# A nanobody against a helical face of a DUF1844 protein

A phenylalanine lay in the midst of the binding site, on a helical surface where hydrophobic side chains mingled with acidic and basic ones. The target was a bacterial DUF1844 domain-containing protein, and the binder was a nanobody. All structures and binding outcomes here were computational predictions, and none was measured.

Target sequence: MQQQFSFGGKPTFLGFVQTMAANALIALGEVSNPLTGKQEVNLPQAKYAIDLLEMLKEKTQGNLTDDEQAELERVLTELRLKFVSVYNRLKEEVR

Starting nanobody: EVQLVESGGGLVQPGGSLRLSCAASGRTSSIFLIGWFRQAPGQEREFVALIWIRSGSTDYSDSAKGRFTISRDNAKNTVYLQMNSLKPEDTGVYFCAADLWDDTDALYWGQGTQVTVSS

Predicted complex (target, then binder):
């Protein structure tokens, strides 16, 4: 069994994207929070994680390998759709 | 605070088109996303379309895909919903909503605009 959140070796763009995607999935309640063992929604954290990846897409435009670009696009598409699904089910407040 | 005002609703025949507008004012620089939702009488509000303000990426419900297009004009702080090939089941009150970066516990809703599709 892997013992932890390991950053073995040098940082990579793919590794960073995968880490941010995992954080977003936890915040969307799609993956159990490892500290609580529960699936809970945290919209502020989910928004931050998605927007972080959107920012990376902007700042790295034209500078990614094909594999890096494909993984970033795949992750963003998945996260945006899951966010919409969670968003539709969550509470509203008076404006 | 953000205020949203919808317009462009009306009565239209099946197969027709309408363009809805959502004009935003106030703290518009804090907006994270804007979306369109609709509600038929006695039904829950349902998602129609979203636009992500940073990237301009868009997402649609299954019922909207291929028929509706969400777009924006940042210079006018306005988001549009172009609705084509309208069906009677599209009838309802259409609301725009904004989610802000720095107000994570609330959505801001407009007052809604009525769309009626009837033969």
């Amino acid at each position: 069994m892997q013992q932890q959140f390991s950053f073995g070796g040098k940082p990579t763009f793919l590794g960073f994207v995968q880490t941010m995607a995992a954080n977003a999935l936890i915040a969307l309640g799609e993956v159990s929070n490892p500290l609580t063992g529960k699936q809970e929604v945290n919209l502020p954290q989910a928004k931050y994680a998605i927007d972080l990846l959107e920012m990376l897409k902007e700042k790295t435009q034209g500078n990614l390998t094909d594999d890096e670009q494909a993984e970033l696009e795949r992750v963003l598409t998945e996260l945006r759709l899951k966010f919409v699904s969670v968003y539709n089910r969550l509470k509203e407040e008076v404006r | 605070e953000v205020q949203l005002v919808e317009s462009g609703g009306g009565l239209v025949q099946p197969g027709g088109s309408l363009r809805l507008s959502c004009a935003a004012s106030g703290r518009t620089s804090s907006i994270f996303l804007i979306g369109w939702f609709r509600q038929a009488p006695g039904q829950e509000r349902e998602f129609v379309a979203l636009i992500w303000i940073r990237s301009g990426s868009t997402d649609y419900s299954d019922s909207a895909k291929g028929r509706f297009t969400i777009s924006r004009d940042n210079a006018k702080n306005t988001v549009y919903l172009q609705m084509n090939s309208l069906k009677p089941e599209d009838t309802g009150v259409y609301f725009c909503a904004a989610d802000l970066w720095d107000d994570t516990d609330a959505l801001y809703w407009g007052q809604g605009t009525q769309v009626t599709v009837s033969s």

Numbering ran sequentially along each chain, without an antibody numbering scheme. The target's phenylalanine was Phe83, with Arg80, Val84, Tyr87 and Lys91 along the same helix. Another helical stretch supplied Lys47 and an acidic patch of Asp51, Glu54 and Glu58.

Each mutant was compared with its parent, the best design up to that point. Swaps always refer to the nanobody and fell in its three binding loops, CDR1 to CDR3.

## The loops around Phe83 and the acidic patch

The first mutant had tyrosine in place of Phe32 and proline in place of Leu33 in CDR1, with glycine in place of Asp105 and leucine in place of Ala106 in CDR3. Predicted affinity fell. In the parent, Phe32 lay against the target's Lys47 and Asp51, and Leu33 against its Phe83, while the two CDR3 residues made no lasting contact. The mutant could not be placed reliably. Proline may have distorted CDR1, but no swap could be singled out.

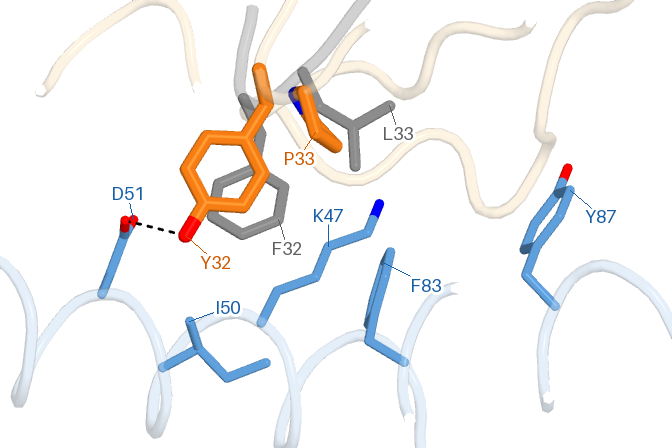
Tyrosine in place of Phe32 and proline in place of Leu33 near target Lys47, Asp51 and Phe83, with old side chains gray, new ones orange and target residues blue. In every panel, a dashed line is a polar contact in that particular model; the discussion ignores those that don't recur across predictions.

Alanine in place of Leu33, leucine in place of Arg54, asparagine in place of Asp99 and leucine in place of Asp105 were predicted to diminish binding greatly. Arg54, in CDR2, had formed salt bridges with the target's Asp51 and Glu58, and Asp99, in CDR3, had formed one with its Lys47. Neutral replacements could not keep these pairs, and alanine offered the target's Phe83 less surface. No dependable binding mode emerged.

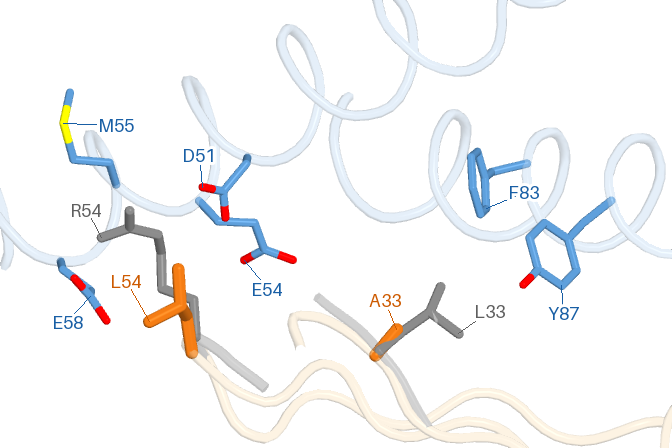
Leucine in place of Arg54 and alanine in place of Leu33, laid onto the parent's pose near target Asp51, Glu58 and Phe83.

With leucine in place of Arg54 and lysine in place of Ser57, both in CDR2, predicted affinity fell steeply. Ser57 had rested against the target's Arg80. The new pose was uncertain, but the pair plausibly removed a positive charge from an acidic neighborhood and added one to a basic neighborhood.

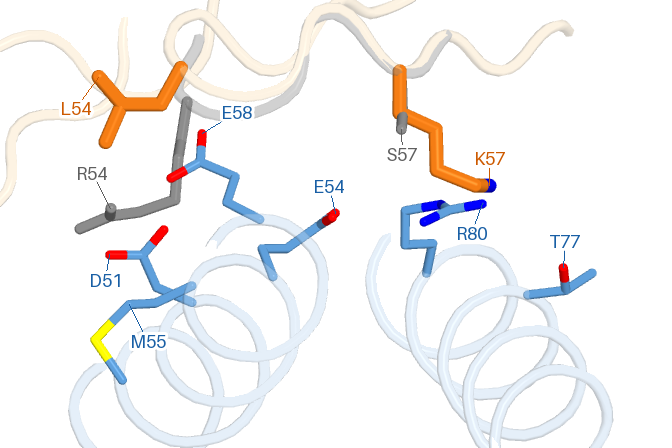
Leucine in place of Arg54 and lysine in place of Ser57, laid onto the parent's pose near target Asp51, Glu58 and Arg80.

## CDR3 and the edges of the site

Arginine in place of Trp101 and aspartate in place of Leu107 were predicted to stabilize the complex. Trp101 had merely leaned on the target's Asp51, whereas arginine formed a salt bridge with it. Leu107 had touched the target's Tyr87, and aspartate now paired with its Lys91. The binder's Leu33, Asp59 and Trp109 also gained contacts, while its Arg54 lost some packing against Asp51. Matching charges probably helped, although the two swaps were never separated. This mutant became the parent.

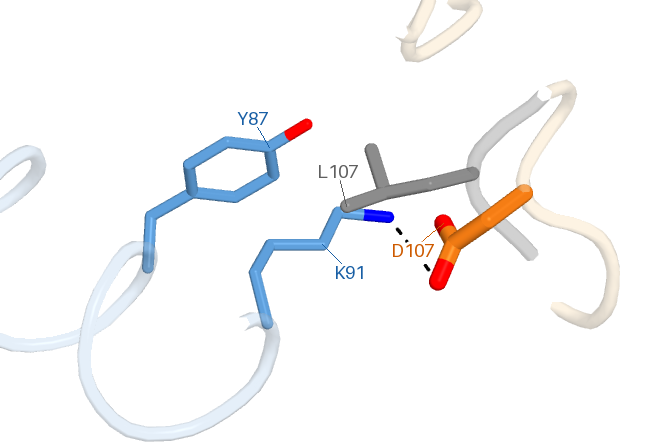
Aspartate in place of Leu107 beside target Tyr87 and Lys91.

## The hydrophobic center and its borders

Valine in place of Leu50 and leucine in place of Trp52, both in CDR2, left predicted affinity about level. Val50 kept the contact with the target's Val84 and added its Tyr87. Leu52 still reached the target's Arg80, Phe83 and Val84, but no longer its Ile50. The binder's Arg54 and Trp109 also lost some packing. The center seemed to tolerate these smaller hydrophobic residues, but the parent was kept.

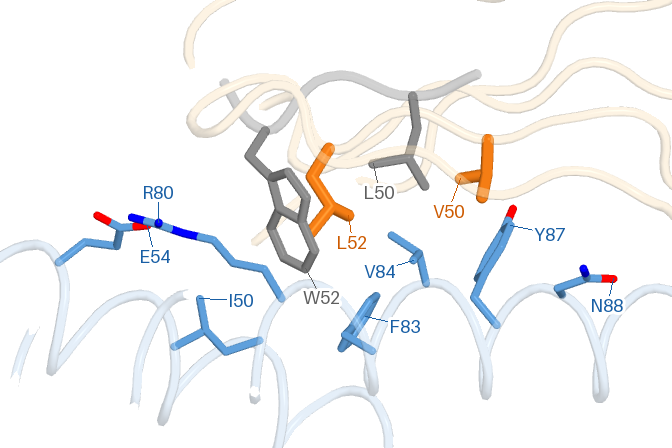
Leucine in place of Trp52 and valine in place of Leu50 facing target Ile50, Arg80, Phe83, Val84 and Tyr87.

A mutant with tryptophan in place of Phe32, threonine in place of Ser55, serine in place of Asp59 and tryptophan in place of Leu100 was predicted to destabilize the complex severely. Phe32 had nestled among the target's Lys47, Ile50, Asp51 and Phe83. Ser55 had hydrogen-bonded to the target's Glu54, Asp59 had touched its Val84, and the Leu100 backbone had bonded to its Lys47. Two tryptophans may have crowded the region around Lys47, though the model gave no trustworthy pose to confirm it.

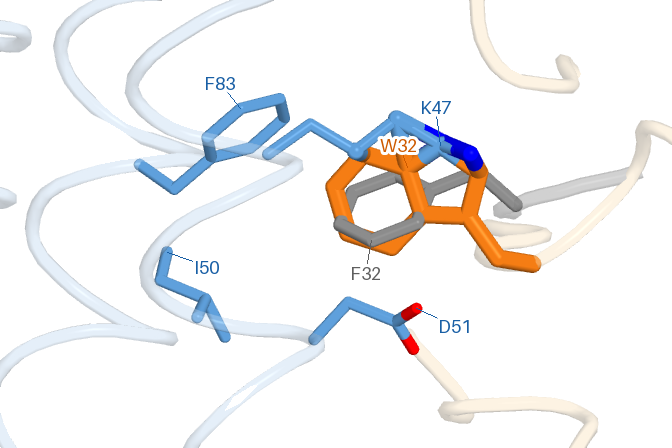
Tryptophan in place of Phe32 near target Lys47, Ile50, Asp51 and Phe83.

Predicted affinity rose with a single CDR1 swap, phenylalanine in place of Leu33. Both side chains touched the target's Phe83 and Tyr87, so the broader aromatic ring presumably fitted those two rings better. The binder's framework contacts shifted too: Phe37 left the target's Lys91 for its Val84 and Asn88, and the Arg45 backbone bonded to Asn88 as Phe47 let go of it. Phe33 was carried forward.

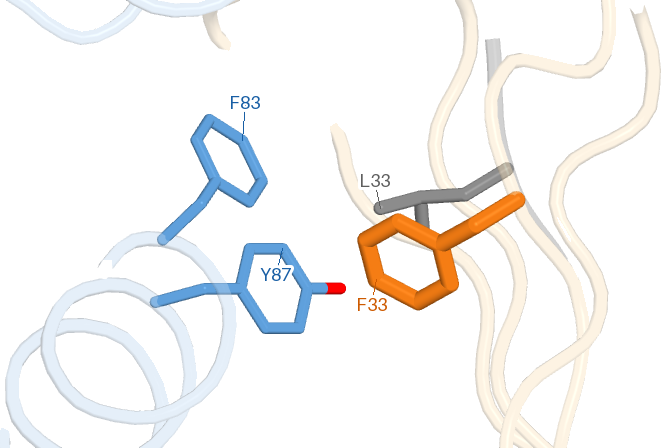
Phenylalanine in place of Leu33 against target Phe83 and Tyr87.

## CDR2 between the acidic patch and Arg80

Four CDR2 swaps, lysine in place of Arg54, leucine in place of Ser55, threonine in place of Ser57 and valine in place of Thr58, were predicted to diminish binding. Lysine only grazed the target's Asp51 and Glu58, which arginine had bridged, and Leu55 touched the target's Glu54 without serine's hydrogen bond. Thr57 lay against the target's Arg80, giving up serine's hydrogen bond to the target's Lys57, and Val58 made no stable contact. Keeping the positive charge had not kept the salt bridges, perhaps because lysine is shorter and has fewer hydrogen-bond donors.

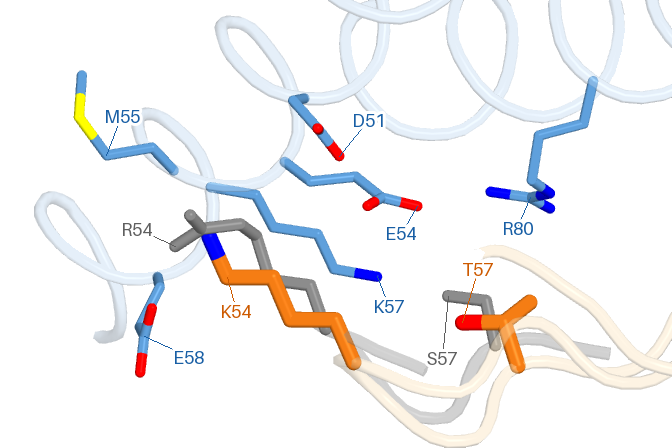
Lysine in place of Arg54 and threonine in place of Ser57 near target Asp51, Lys57, Glu58 and Arg80.

Leucine in place of Phe32, tyrosine in place of Ser57, alanine in place of Thr58 and asparagine in place of Asp59 were predicted to boost binding greatly. Leu32 lay against the target's Lys47 and Asp51, releasing its Ile50 and Phe83, while the binder's Trp52 regained Ile50. Tyr57 traded the hydrogen bond to the target's Lys57 for packing on its Arg80, and Ala58 made no steady contact. Asn59 settled against the target's Val84, forfeiting aspartate's salt bridge to Arg80.

An aromatic ring suits arginine's flat, charged end, which may have outweighed that loss, but the credit belonged to the set. All four swaps passed into the new parent.

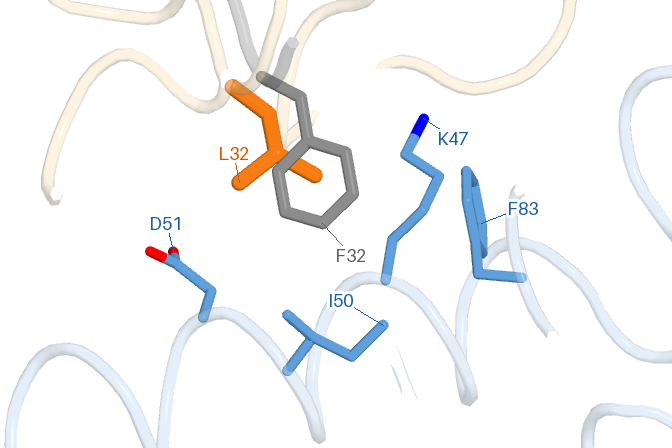
Leucine in place of Phe32 near target Lys47, Ile50, Asp51 and Phe83.

Predicted affinity fell sharply with tyrosine in place of Arg54 and lysine in place of Tyr57. Tyrosine had no charge to offer the target's Asp51 and Glu58, and lysine would have brought like charge toward its Arg80. Both explanations remained tentative because the pose was unreliable.

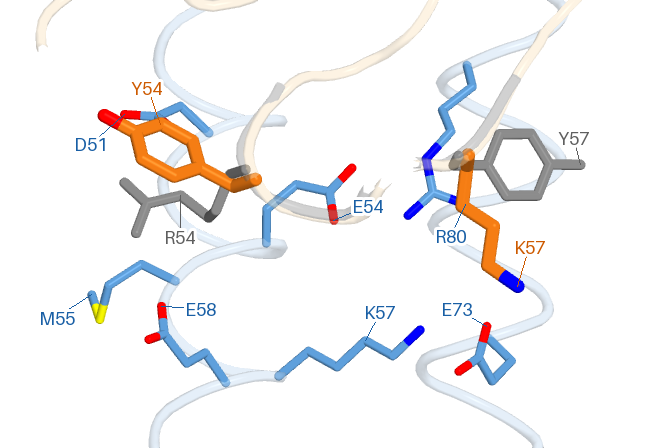
Tyrosine in place of Arg54 and lysine in place of Tyr57 near target Asp51, Glu58 and Arg80.

Aspartate in place of Trp52, combined with tyrosine in place of Arg54, was predicted to destabilize the complex badly. Trp52 had covered the target's Ile50, Arg80 and Phe83. A small charged group was probably a poor match for that largely nonpolar surface, and the arginine's salt bridges were forfeited as well. The nanobody found no convincing position.

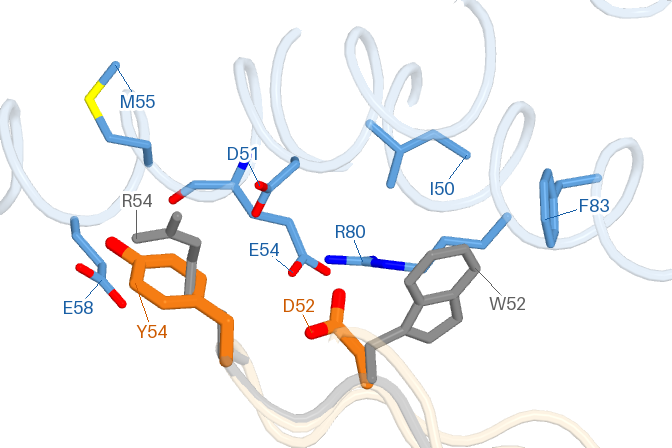
Tyrosine in place of Arg54 and aspartate in place of Trp52, laid onto the parent's pose near target Ile50, Asp51, Glu58 and Phe83.

Another mutant had methionine in place of Arg54, asparagine in place of Ser55, aspartate in place of Tyr57 and arginine in place of Asn59. Its predicted affinity fell far below the parent's. The old residues had spanned the target from its acidic patch to Arg80 and Val84, and no clear arrangement replaced those contacts. Methionine offered length without charge, and any attraction between Asp57 and the target's Arg80 apparently could not compensate.

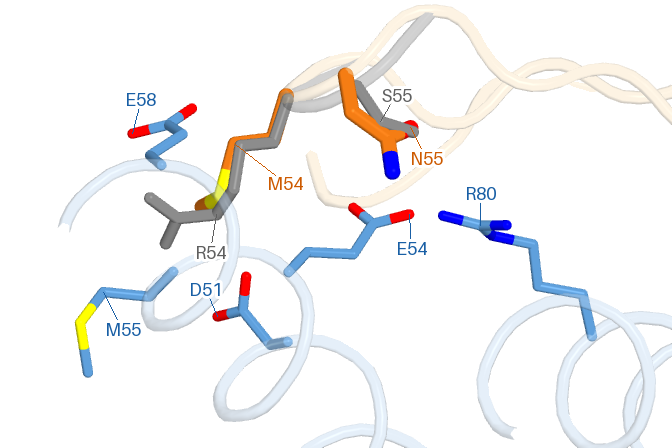
Methionine in place of Arg54 and asparagine in place of Ser55, laid onto the parent's pose near target Asp51, Glu54 and Glu58.

Methionine in place of Trp52 and alanine in place of Arg54 were predicted to diminish binding substantially. Alanine could neither pair with the target's acids nor cover its Met55 as arginine had. Since leucine had been tolerated at position 52, losing the arginine seemed the likelier cause, though the docking was too uncertain to tell.

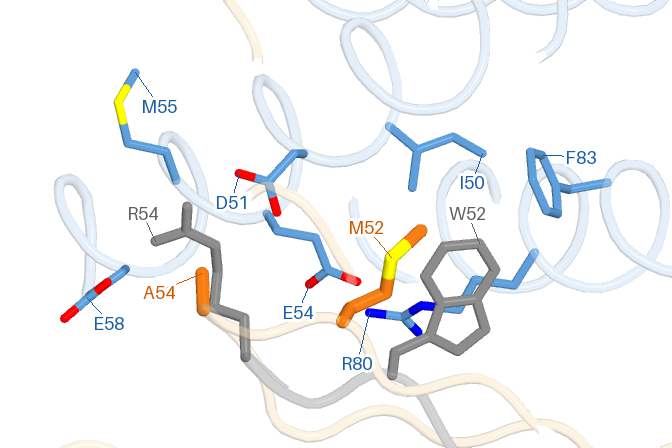
Methionine in place of Trp52 and alanine in place of Arg54 near target Ile50, Asp51, Met55, Glu58 and Phe83.

## The charged rim and its neighbors

With lysine in place of Arg54, leucine in place of Asn59, glutamate in place of Asp99 and tyrosine in place of Asp107, predicted affinity fell heavily. Asp107 had hydrogen-bonded to the target's Tyr87 and paired with its Lys91, a charge pairing that tyrosine could not supply. The swaps at 54 and 99 kept their charges but changed their reach, and Leu59 altered a contact with the target's Val84. Without a credible pose, these effects could not be separated.

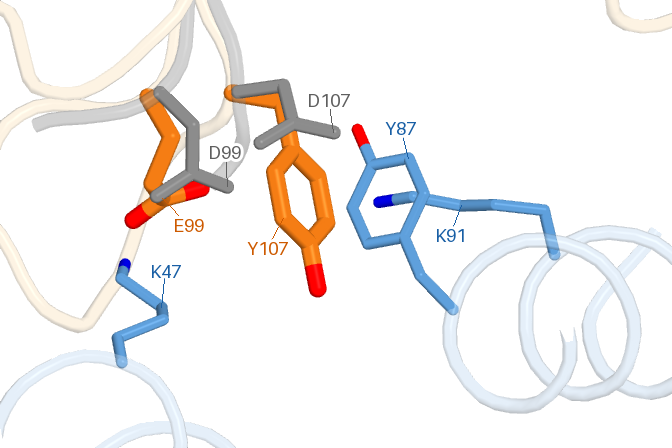
Tyrosine in place of Asp107 and glutamate in place of Asp99, laid onto the parent's pose near target Lys47, Tyr87 and Lys91.

Glutamine in place of Arg54 and arginine in place of Tyr57 were predicted to destabilize the complex greatly. Glutamine could donate hydrogen bonds but could not form salt bridges with the target's Asp51 and Glu58. The new arginine risked repulsion from its Arg80. The binding mode was again unresolved.

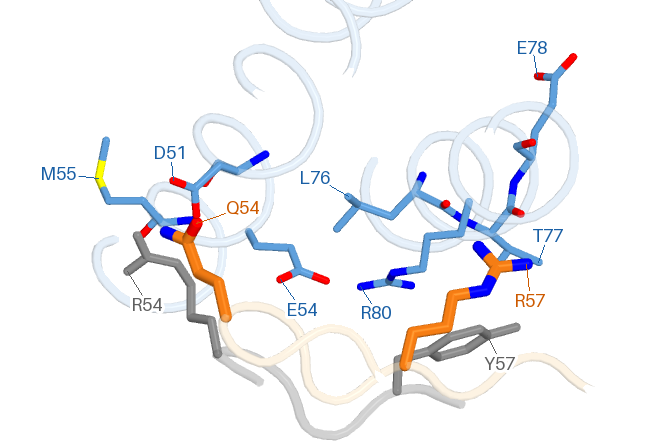
Glutamine in place of Arg54 and arginine in place of Tyr57, laid onto the parent's pose near target Asp51, Glu58 and Arg80.

In CDR3, glycine in place of Arg101 and glutamate in place of Asp103 were predicted to diminish binding. Glycine lost the salt bridge to the target's Asp51, while position 103 merely went from brushing its Lys47 to brushing its Pro44. The binder's Ser55 also lost packing against the target's Glu54. The missing salt bridge was the most plausible cause, although glycine may also have loosened the loop.

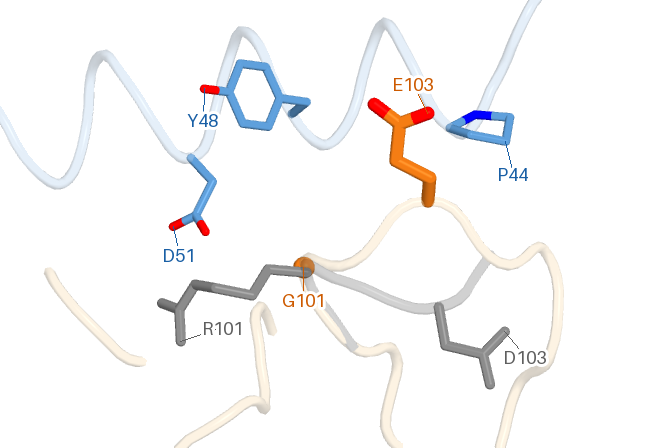
Glutamate in place of Asp103 and glycine in place of Arg101, with the parent laid onto the new pose near target Pro44, Tyr48 and Asp51.

Arginine in place of Asn59, on its own, made predicted affinity fall steeply. Asparagine had sat against the target's Val84, and the earlier aspartate had paired with its Arg80. A long positive side chain here probably met repulsion, crowding or both, and the model no longer placed the nanobody with confidence.

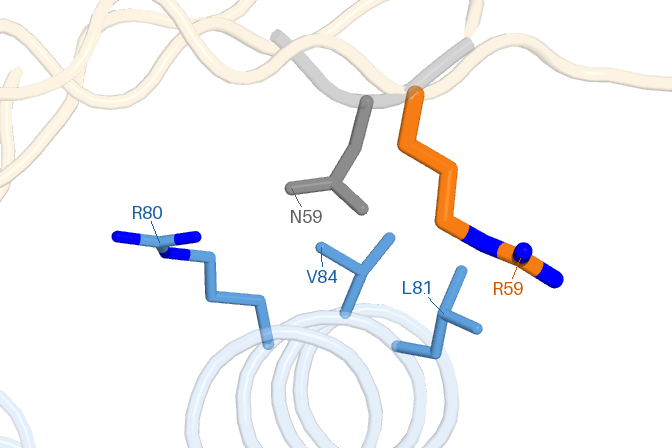
Arginine in place of Asn59 near target Arg80, Leu81 and Val84.

Phenylalanine in place of Leu32, tryptophan in place of Tyr57, tryptophan in place of Leu100 and proline in place of Asp103 were predicted to diminish binding severely. Leu32, the Leu100 backbone and, faintly, Asp103 had all met the target's Lys47, while Tyr57 had covered its Arg80. Added bulk and a stiffer CDR3 may explain the lack of a settled pose. Phe32 had served in earlier parents, and Trp100 had appeared in another steep fall, but neither was tested alone.

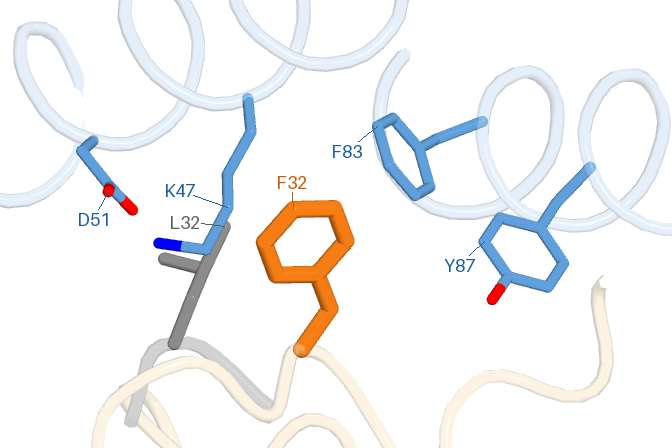
Phenylalanine in place of Leu32 near target Lys47, Asp51, Phe83 and Tyr87.

Histidine in place of Arg54, with no other swap, was predicted to destabilize the complex greatly. Arginine had bridged the target's Asp51 and Glu58 while lying along its Glu54 and Met55. Histidine, shorter and mostly neutral, yielded no reliable pose. This isolated swap suggested that the patch needed arginine's reach and charge together, consistent with the fall in every mutant that replaced it.

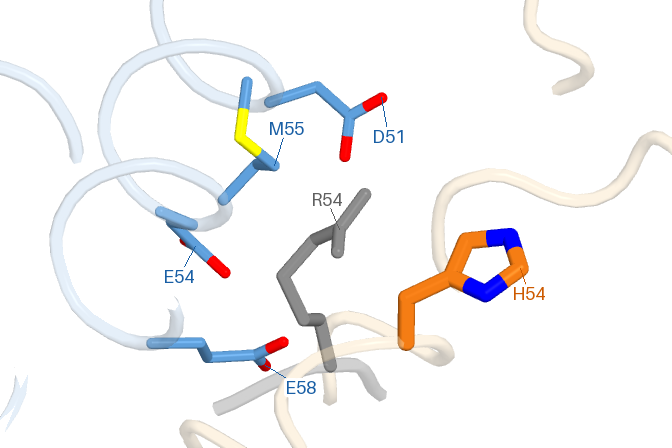
Histidine in place of Arg54 near target Asp51, Glu54, Met55 and Glu58.

## The whole interface

The best design carried Leu32, Phe33, Tyr57, Ala58, Asn59, Arg101 and Asp107 as its changes from the start. Its predicted affinity was far higher than the starting nanobody's, and its interface was modelled with confidence.

Final nanobody: EVQLVESGGGLVQPGGSLRLSCAASGRTSSILFIGWFRQAPGQEREFVALIWIRSGYANYSDSAKGRFTISRDNAKNTVYLQMNSLKPEDTGVYFCAADLRDDTDADYWGQGTQVTVSS

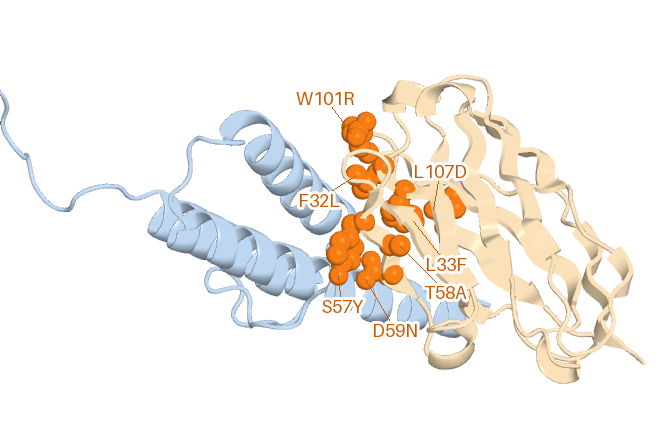
The whole final complex, with the target pale blue, the binder pale orange and side chains that differ from the start as orange spheres.

The predictions favored a hydrophobic center ringed by matched charges. In the center, they favored phenylalanine at binder position 33 against the target's Phe83 and Tyr87, and a sizeable hydrophobic residue at 52. On the rim, they favored arginine at 54 for the target's Asp51 and Glu58, with a second arginine at 101 for Asp51. Aspartates at 99 and 107 answered the target's Lys47 and Lys91, and Ser55 hydrogen-bonded to its Glu54. Leucine at 32, tyrosine at 57 against the target's Arg80, and asparagine at 59 against its Val84 were favored as part of a group.

The predictions weighed most clearly against replacing Arg54 or putting arginine at 59. With less certainty, because other swaps came along, they also disfavored a positive charge at 57, aspartate at 52, proline at 33 and tryptophan at 32 or 100.